Substitutions in a nanobody directed at a Lactobacillus DDE-type integrase/transposase/recombinase

Target sequence: VGKVADNLLQQHFDEERPYHVLHTDITEYALTNGKKVYISPVADEASLEIPACTASYSPDMELVLGMLDELETKLPAYSHPVIHSDQGSQYQSPTYQARLKEMELVQSMS

Starting nanobody (both chains are numbered sequentially, not by an antibody scheme): QVQLQESGGGLVQPGGSLRLSCAASGTVNLNFLMGWYRQAPGKERELVASIISNIPPIYAESVEGRFTISRDNVKNTLYLQMNSLKPEDTAMYYCRDLFFGSWGQGTQVTVSS

Folding the sequences together gives this model.
């Protein structure tokens, strides 16, 4: 059971300030041995920097929570960016949303 | 805005070694999502090795044990150490940014018998 957050980017901002708007997604890559790797990057819209990126053989909560743990070590002091994603089940999870609140990030979904 | 430039290719005898470098510029961060690919004449481009964040490097079966992918986060440079080279390793080798999908221009490796 999850909650869908508002789409805070409907205003079509072209954000130029670093660490104000972040984008995250889960991407999969097929390996030559038939297995898949799931990747959870988070990118800064302004700089196109990727401050955090985790990988796993399973698209589970640890994938996205690990990405948030890495992100926390990279955020500038007193930063409260919007983090935007699709409506994937991981992002609707109460655990994910509680972690965002703890980090003082503002959630946005498409 | 990721710009990739490969170097280190050349002609080498079977059993020899080469080290390829891929210099990345632009807005490349310390969490590289990078890979090496190769394309032999008349064949499709194939993945050789990749570095993906926190998992062990991934290698194509044909090169496992002989090739080693690594990166230098200070220099934003990706490396491919190629040992025990065989004629079938002859190909144009490309560096690729897996997140943005950018390719380098390639560096030729020729292993001549």
């Amino acid at each position: 059971v999850g909650k869908v957050a508002d789409n805070l980017l409907q205003q079509h901002f072209d954000e130029e300030r670093p660490y104000h708007v972040l984008h995250t997604d889960i991407t999969e890559y097929a390996l030559t041995n038939g297995k898949k790797v799931y990747i959870s990057p988070v990118a800064d819209e302004a700089s196109l920097e990727i401050p955090a990126c985790t990988a796993s053989y399973s698209p589970d909560m640890e994938l996205v929570l690990g990405m948030l743990d890495e992100l926390e070590t990279k955020l500038p002091a007193y930063s409260h960016p919007v983090i935007h994603s699709d409506q994937g089940s991981q992002y609707q999870s109460p655990t994910y949303q509680a972690r965002l609140k703890e980090m003082e990030l503002v959630q946005s979904m498409s | 805005q990721v710009q990739l430039q490969e170097s280190g290719g050349g002609l080498v005898q079977p059993g020899g070694s080469l080290r390829l470098s891929c210099a990345a510029s632009g807005t490349v961060n310390l969490n590289f999502l990078m890979g090496w690919y190769r394309q032999a004449p008349g064949k499709e481009r194939e993945l050789v090795a990749s570095i993906i964040s926190n998992i062990p490097p991934i290698y194509a079966e044909s090169v496992e044990g002989r090739f080693t992918i690594s990166r230098d986060n200070v220099k934003n440079t990706l490396y491919l150490q190629m040992n025990s080279l065989k004629p079938e390793d002859t190909a144009m080798y490309y560096c690729r940014d897996l997140f943005f999908g950018s390719w380098g221009q390639g560096t030729q490796v020729t292993v001549s018998s």

Nothing was measured in the laboratory, and all structures and effects on binding are a model's predictions.

1. The first candidate carried N31F, in CDR1 of the nanobody. The starting design could not be placed reliably on the target, so Asn31 had no known partners. The substitution was expected to leave affinity about the same. The placement remained uncertain despite the added aromatic surface, and the starting design stayed as the parent.

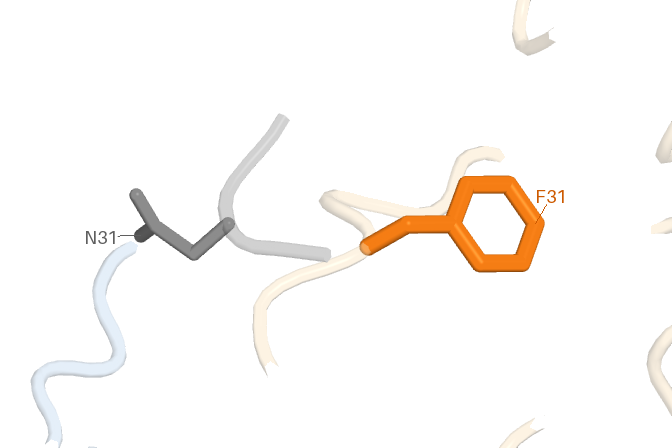
N31F, with the old binder overlaid on the new pose, the old side chain in gray and the new in orange; target residues, blue in the close-ups, are too distant to appear here. Here and below, any dashes link polar atoms that lie close in one sampled model; the text follows the consensus of the predictions, so the two can differ.

2. L33I replaced another CDR1 residue, Leu33, whose contacts were likewise unknown. No appreciable change in affinity was predicted. Isoleucine has the size and hydrophobicity of leucine but branches closer to the backbone, and this small difference did not settle the nanobody on the target. The parent was kept.

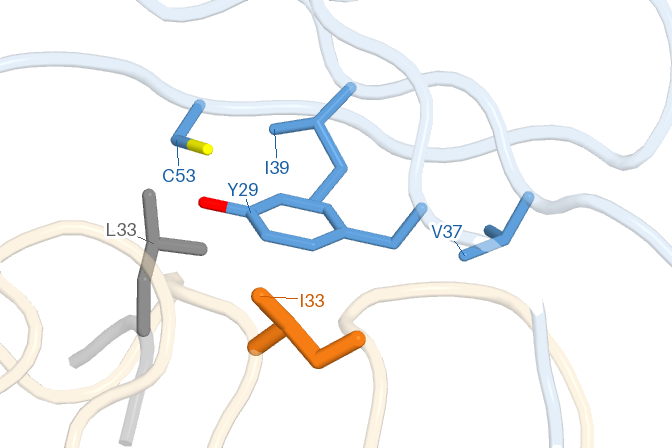
L33I, shown with target residues Tyr29, Val37, Ile39 and Cys53.

3. In CDR2, I55T put a smaller, polar side chain in place of Ile55, which had no assignable contacts. This candidate was expected to reduce affinity and was dropped. Its position on the target was also unresolved, so no particular interaction could be blamed, although the loss of hydrophobic surface may have mattered.

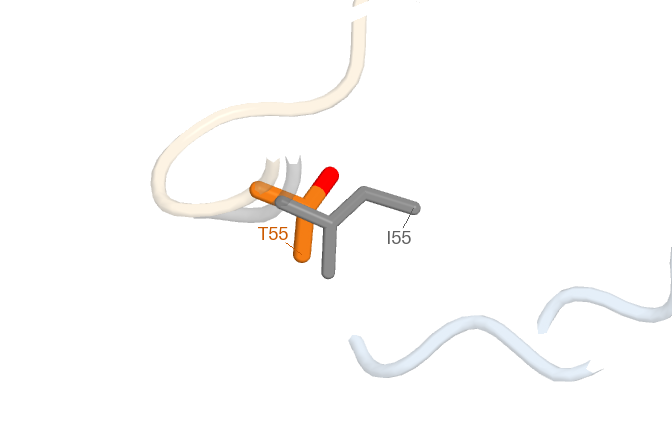
I55T, with the old binder overlaid on the new pose and no target residue near enough to be drawn.

4. I58D introduced a negative charge into CDR2 at Ile58, another residue without established partners. The substitution was expected to enhance affinity, and the candidate became the parent. A well-defined complex now emerged, in which Asp58 lay against target Leu31 and Thr32 and formed hydrogen bonds to both the backbone and the side chain of Thr32. Such bonds demand a particular geometry, and they probably fixed the nanobody against this strand in a way that the nonpolar isoleucine could not.

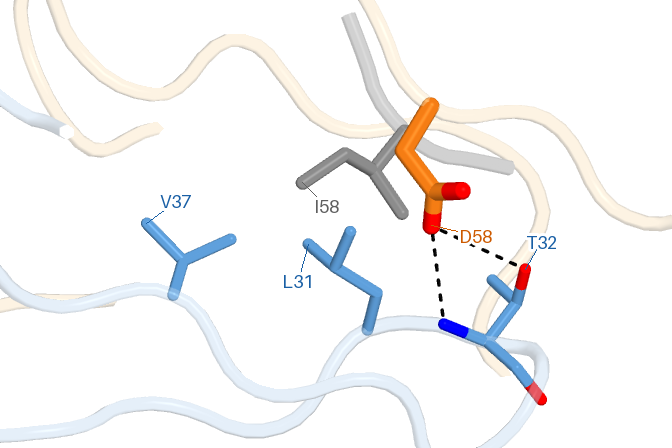
I58D, shown with target residues Leu31, Thr32 and Val37.

5. I55L altered the branching of nanobody Ile55, which in the new parent rested on target Val37 and Ala55. Predicted affinity was essentially unchanged, and the substitution was not retained. Leu55 kept both partners and extended to Ser56 and Tyr57, while nanobody Ile52 came into contact with target Leu31 and Val37. Either isomer apparently covered this patch adequately, and the longer list of contacts brought no clear advantage.

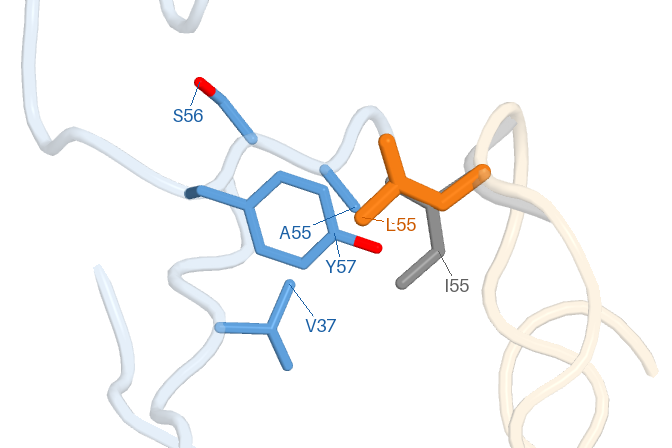
I55L, shown with target residues Val37, Ala55, Ser56 and Tyr57.

6. The next substitution was S53I in CDR2, where Ser53 formed a hydrogen bond to the backbone of target Cys53. The model predicted enhanced affinity, making this candidate the parent. Ile53 itself only grazed target Cys53 and Ala55, but the surrounding interface changed. Nanobody Leu33 and Ile52 met target Tyr29 and Val37, respectively, and nanobody Ser50 gained a hydrogen bond to Tyr29. Nanobody Leu47 left target Thr32, and nanobody Asn54 lost its bond to the backbone of target Ala55. The benefit may have come more from this reseating than from the isoleucine's own contacts.

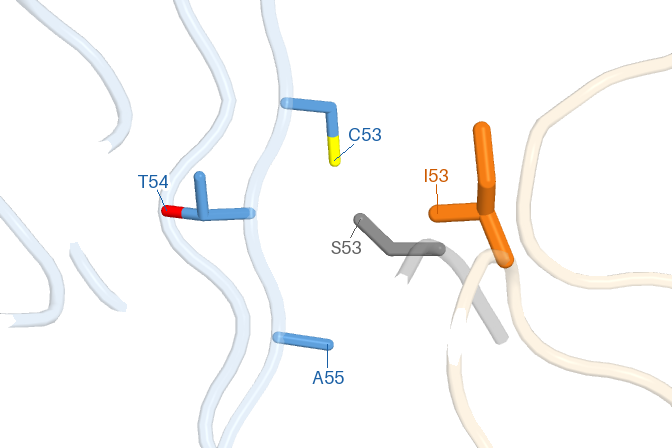
S53I, shown with target residues Cys53, Thr54 and Ala55.

7. L33R placed a long, positively charged side chain where nanobody Leu33 leaned on the ring of target Tyr29. Affinity was expected to fall, so the parent stood. Arg33 touched target Ile39 instead of Tyr29 and found no salt bridge. A charge with no partner is costly to bury among nonpolar groups, which probably made arginine a poor exchange for the compact leucine.

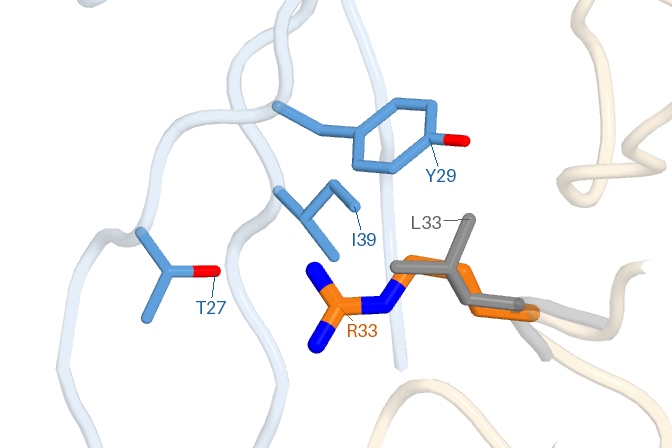
L33R, shown with target residues Thr27, Tyr29 and Ile39.

8. S50T added a methyl group to nanobody Ser50, which touched target Tyr29 and shared a hydrogen bond with it. The change was predicted to be roughly neutral for affinity and was not carried forward. Thr50 preserved both interactions, as its hydroxyl group allowed. Elsewhere, nanobody Ile55 reached target Ser56, while the backbone of nanobody Tyr59 lost its hydrogen bond to target Thr32. The methyl group seemed to be tolerated without adding anything useful.

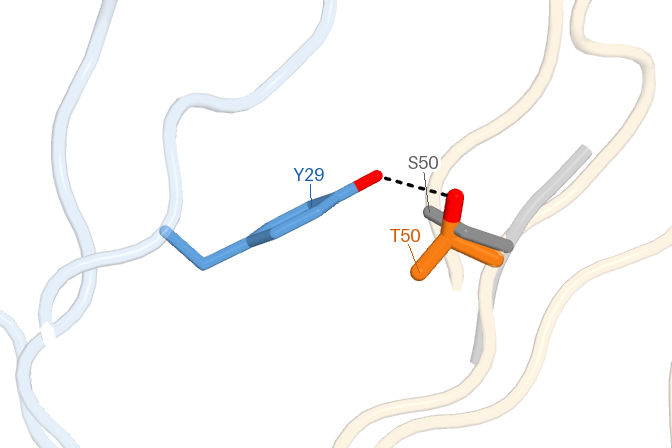
S50T, shown with target residue Tyr29.

9. D58E lengthened by one methylene group the nanobody aspartate that contacted target Leu31 and Thr32 and hydrogen-bonded to the latter. This substitution was expected to reduce affinity, and Asp58 was kept. Glu58 reproduced the aspartate's interactions, and nanobody Ile55 gained target Ser56. However, the hydrogen bonds from nanobody Ser50 to target Tyr29 and from the nanobody Tyr59 backbone to target Thr32 disappeared, as did the contact between nanobody Phe99 and target Pro41. The longer side chain probably held its own bonds only by displacing other parts of the binder.

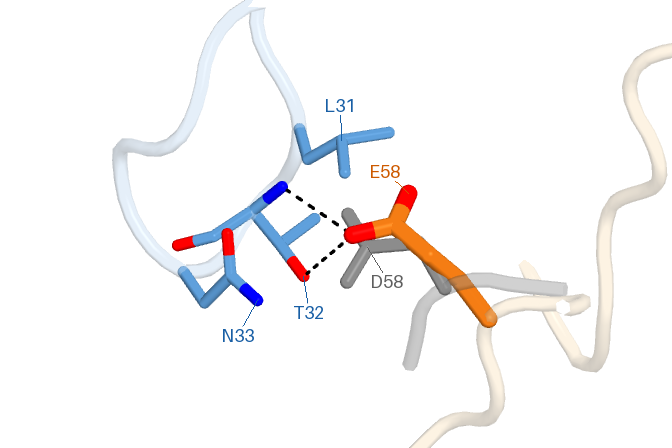
D58E, shown with target residues Leu31, Thr32 and Asn33.

10. I55L/F100R combined substitutions in CDR2 and CDR3. In the parent, Ile55 touched target Val37, Ala55 and Tyr57, whereas Phe100 had no consistent partner. Together the two were expected to enhance affinity, and both passed into the new parent. The nanobody shifted, leaving Leu55 against target Ala55, Ser56 and Tyr57, with Arg100 just brushing target Ile50. Nanobody Leu47 gained target Leu31 and Thr32, nanobody Ile52 moved from Tyr29 and Val37 to Leu31, and the hydrogen bond from nanobody Ser50 to Tyr29 was lost. The earlier neutrality of I55L hinted at a role for F100R, but that comparison involved a different parent and F100R was never tried alone, so neither substitution could be credited separately.

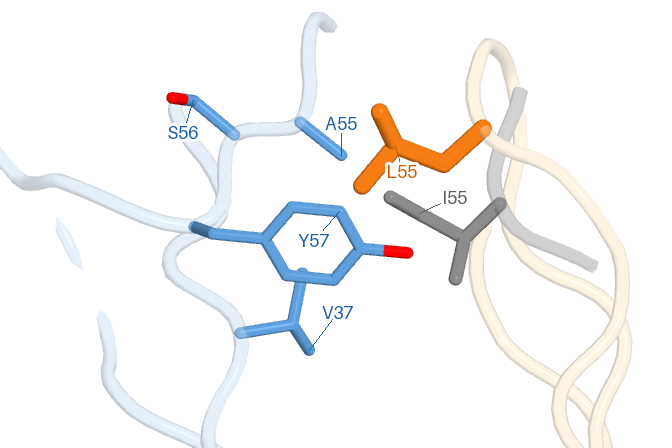
The I55L substitution of this pair, shown with target residues Val37, Ala55, Ser56 and Tyr57.

11. I52E/L55F changed two aliphatic residues of CDR2: Ile52, which touched target Leu31, and Leu55, which covered target Ala55, Ser56 and Tyr57. A large reduction in affinity was predicted, and the pair was rejected. The nanobody no longer had a dependable position on the target. A carboxylate beside Leu31 could have been unfavorable, as could a bulky ring at position 55, but their effects could not be separated.

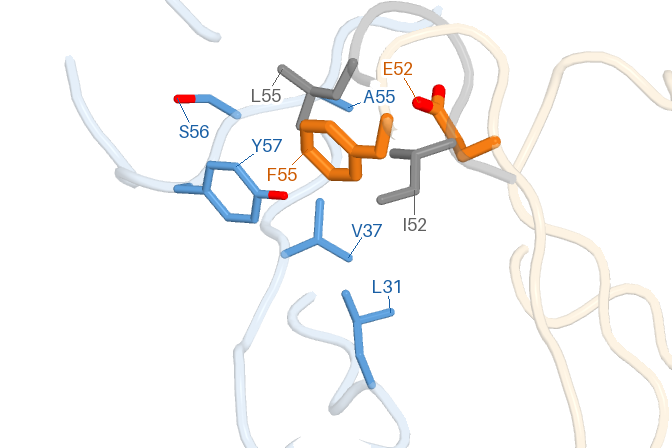
I52E/L55F, shown with target residues Leu31, Val37, Ala55, Ser56 and Tyr57.

12. L33F substituted an aromatic ring for nanobody Leu33, which still lay against target Tyr29. It was expected to reduce affinity sharply, and the parent was retained. Phe33 touched both Tyr29 and Ile39, but the backbone of nanobody Phe99 lost its hydrogen bond to Tyr29. Nanobody Ile52 and Leu55 moved onto target Val37, giving up Leu31 and Ser56, respectively. The ring may have been too large to fit without disturbing its neighbors. Taken with the result for arginine, this suggested that size mattered here as well as hydrophobicity.

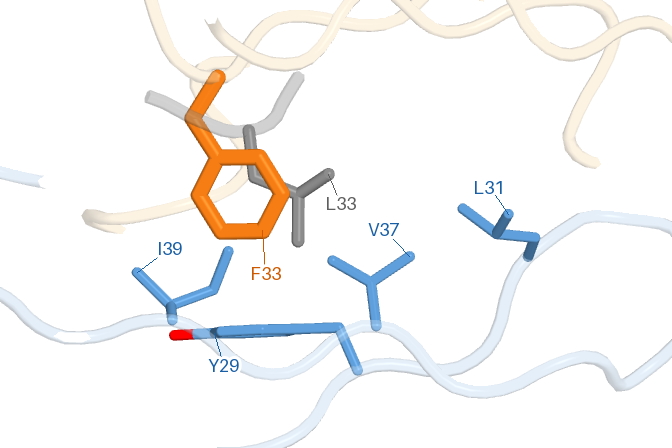
L33F, shown with target residues Tyr29, Leu31, Val37 and Ile39.

13. L55D brought a carboxylate to the position from which nanobody Leu55 contacted target Ala55, Ser56 and Tyr57. Predicted affinity dropped steeply, and the candidate was discarded. The model could no longer place the nanobody with confidence. Aspartate resembles leucine in shape, so the likely cause was the cost of removing water from a charged group on an uncharged patch. The result agreed with the earlier decline seen with polar threonine.

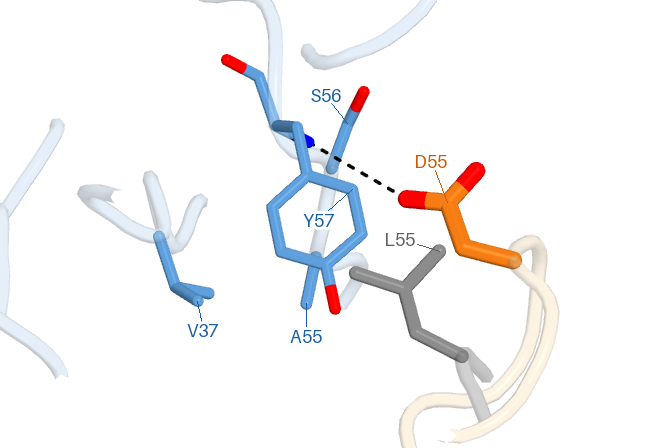
L55D, shown with target residues Val37, Ala55, Ser56 and Tyr57.

14. L55M exchanged the same leucine, with its contacts to target Ala55, Ser56 and Tyr57, for an unbranched hydrophobic residue. The substitution was expected to reduce affinity, so Leu55 remained. Met55 touched Val37, Ala55 and Tyr57 in a shifted complex. Nanobody Phe32 gained target Ile39 and Pro41, and nanobody Ser50 recovered its hydrogen bond to target Tyr29. Against this, nanobody Leu47 and Ile52 both left target Leu31, and Leu47 also left Thr32. Flexible methionine probably held the loop less well than a branched side chain did.

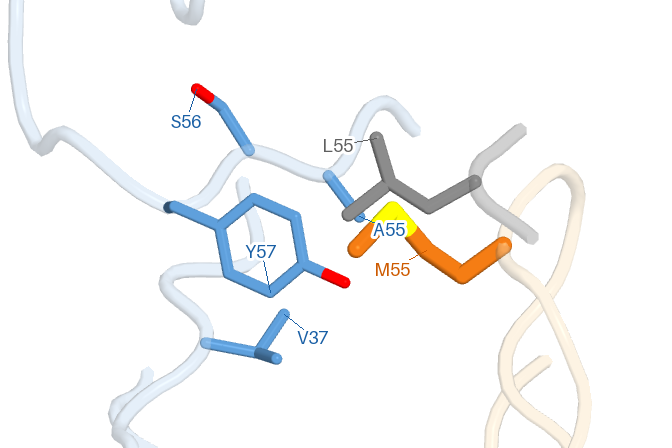
L55M, shown with target residues Val37, Ala55, Ser56 and Tyr57.

15. D58H/Y59P replaced adjacent CDR2 residues. Asp58 touched target Leu31 and Thr32, hydrogen-bonded to Thr32 and, in this parent, formed a salt bridge with Lys35. The backbone of Tyr59 also bonded to target Thr32. The pair was expected to reduce affinity greatly and was not adopted. No reliable binding geometry remained. Histidine lacks the negative charge needed for the salt bridge, and proline restricts the backbone and has no amide hydrogen to donate, so either or both could have disrupted the bonding around Thr32.

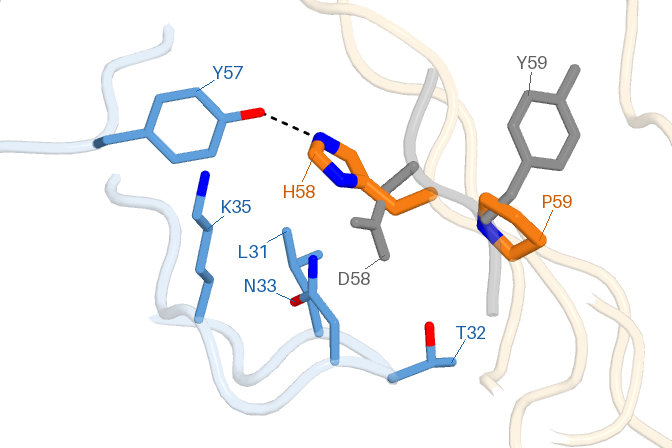
D58H/Y59P, shown with target residues Leu31, Thr32, Asn33, Lys35 and Tyr57.

16. F32I put a smaller, branched side chain in place of CDR1 Phe32, which rested against target Ile50 and Cys53. Enhanced affinity was predicted, and the substitution was kept. Ile32 retained both partners and added target Ile39, while nanobody Ile53 lost a contact with target Thr54. The aliphatic side chain probably fitted among these hydrophobic residues more closely than the flat ring had.

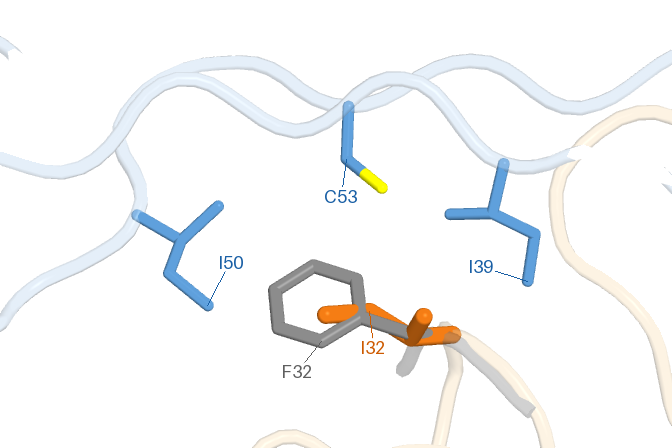
F32I, shown with target residues Ile39, Ile50 and Cys53.

The best design overall was this last candidate, F32I/S53I/I55L/I58D/F100R relative to the start. It had a confidently modelled interface and was expected to enhance affinity greatly over the starting nanobody.

Final sequence: QVQLQESGGGLVQPGGSLRLSCAASGTVNLNILMGWYRQAPGKERELVASIIINLPPDYAESVEGRFTISRDNVKNTLYLQMNSLKPEDTAMYYCRDLFRGSWGQGTQVTVSS

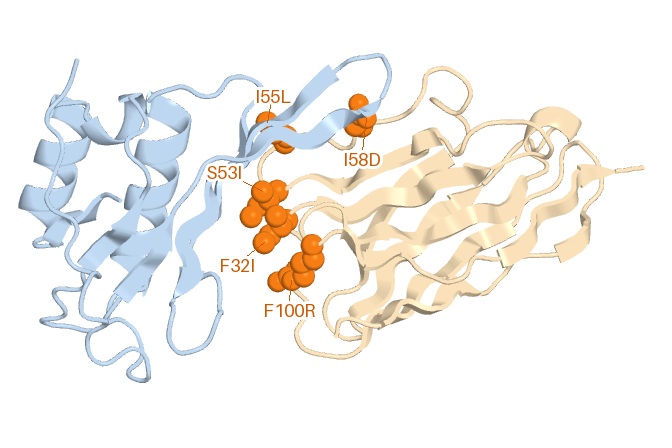
The final complex, with the target in pale blue, the nanobody in pale orange and the side chains that differ from the start as orange spheres.

The predictions favored a polar anchor beside a broad hydrophobic contact, mostly on the target's strands. The anchor was nanobody Asp58, short and acidic, bonded to target Thr32 and Lys35. It was supported by the backbone of nanobody Tyr59 and by framework residues Leu47 and Ala60, all of which met Thr32. In CDR3, Phe99, which was never varied, spanned target Tyr29, Ile39, Pro41 and Ile50 and bonded through its backbone to Tyr29.

Around these, the model preferred medium-sized, branched aliphatic side chains on the nanobody: isoleucine at 32 for target Ile39, Ile50 and Cys53; leucine at 33 for Tyr29 and Ile39; isoleucine at 53 for Cys53; and leucine or isoleucine at 55 for the patch around Ala55 and Tyr57. Nanobody Ile52 covered target Leu31, while Arg100 was favored only as part of a pair and made no steady contact in the final complex. The predictions argued against a large or charged residue at 33, a polar residue or methionine at 55, a longer acid at 58, and the pairs I52E/L55F and D58H/Y59P.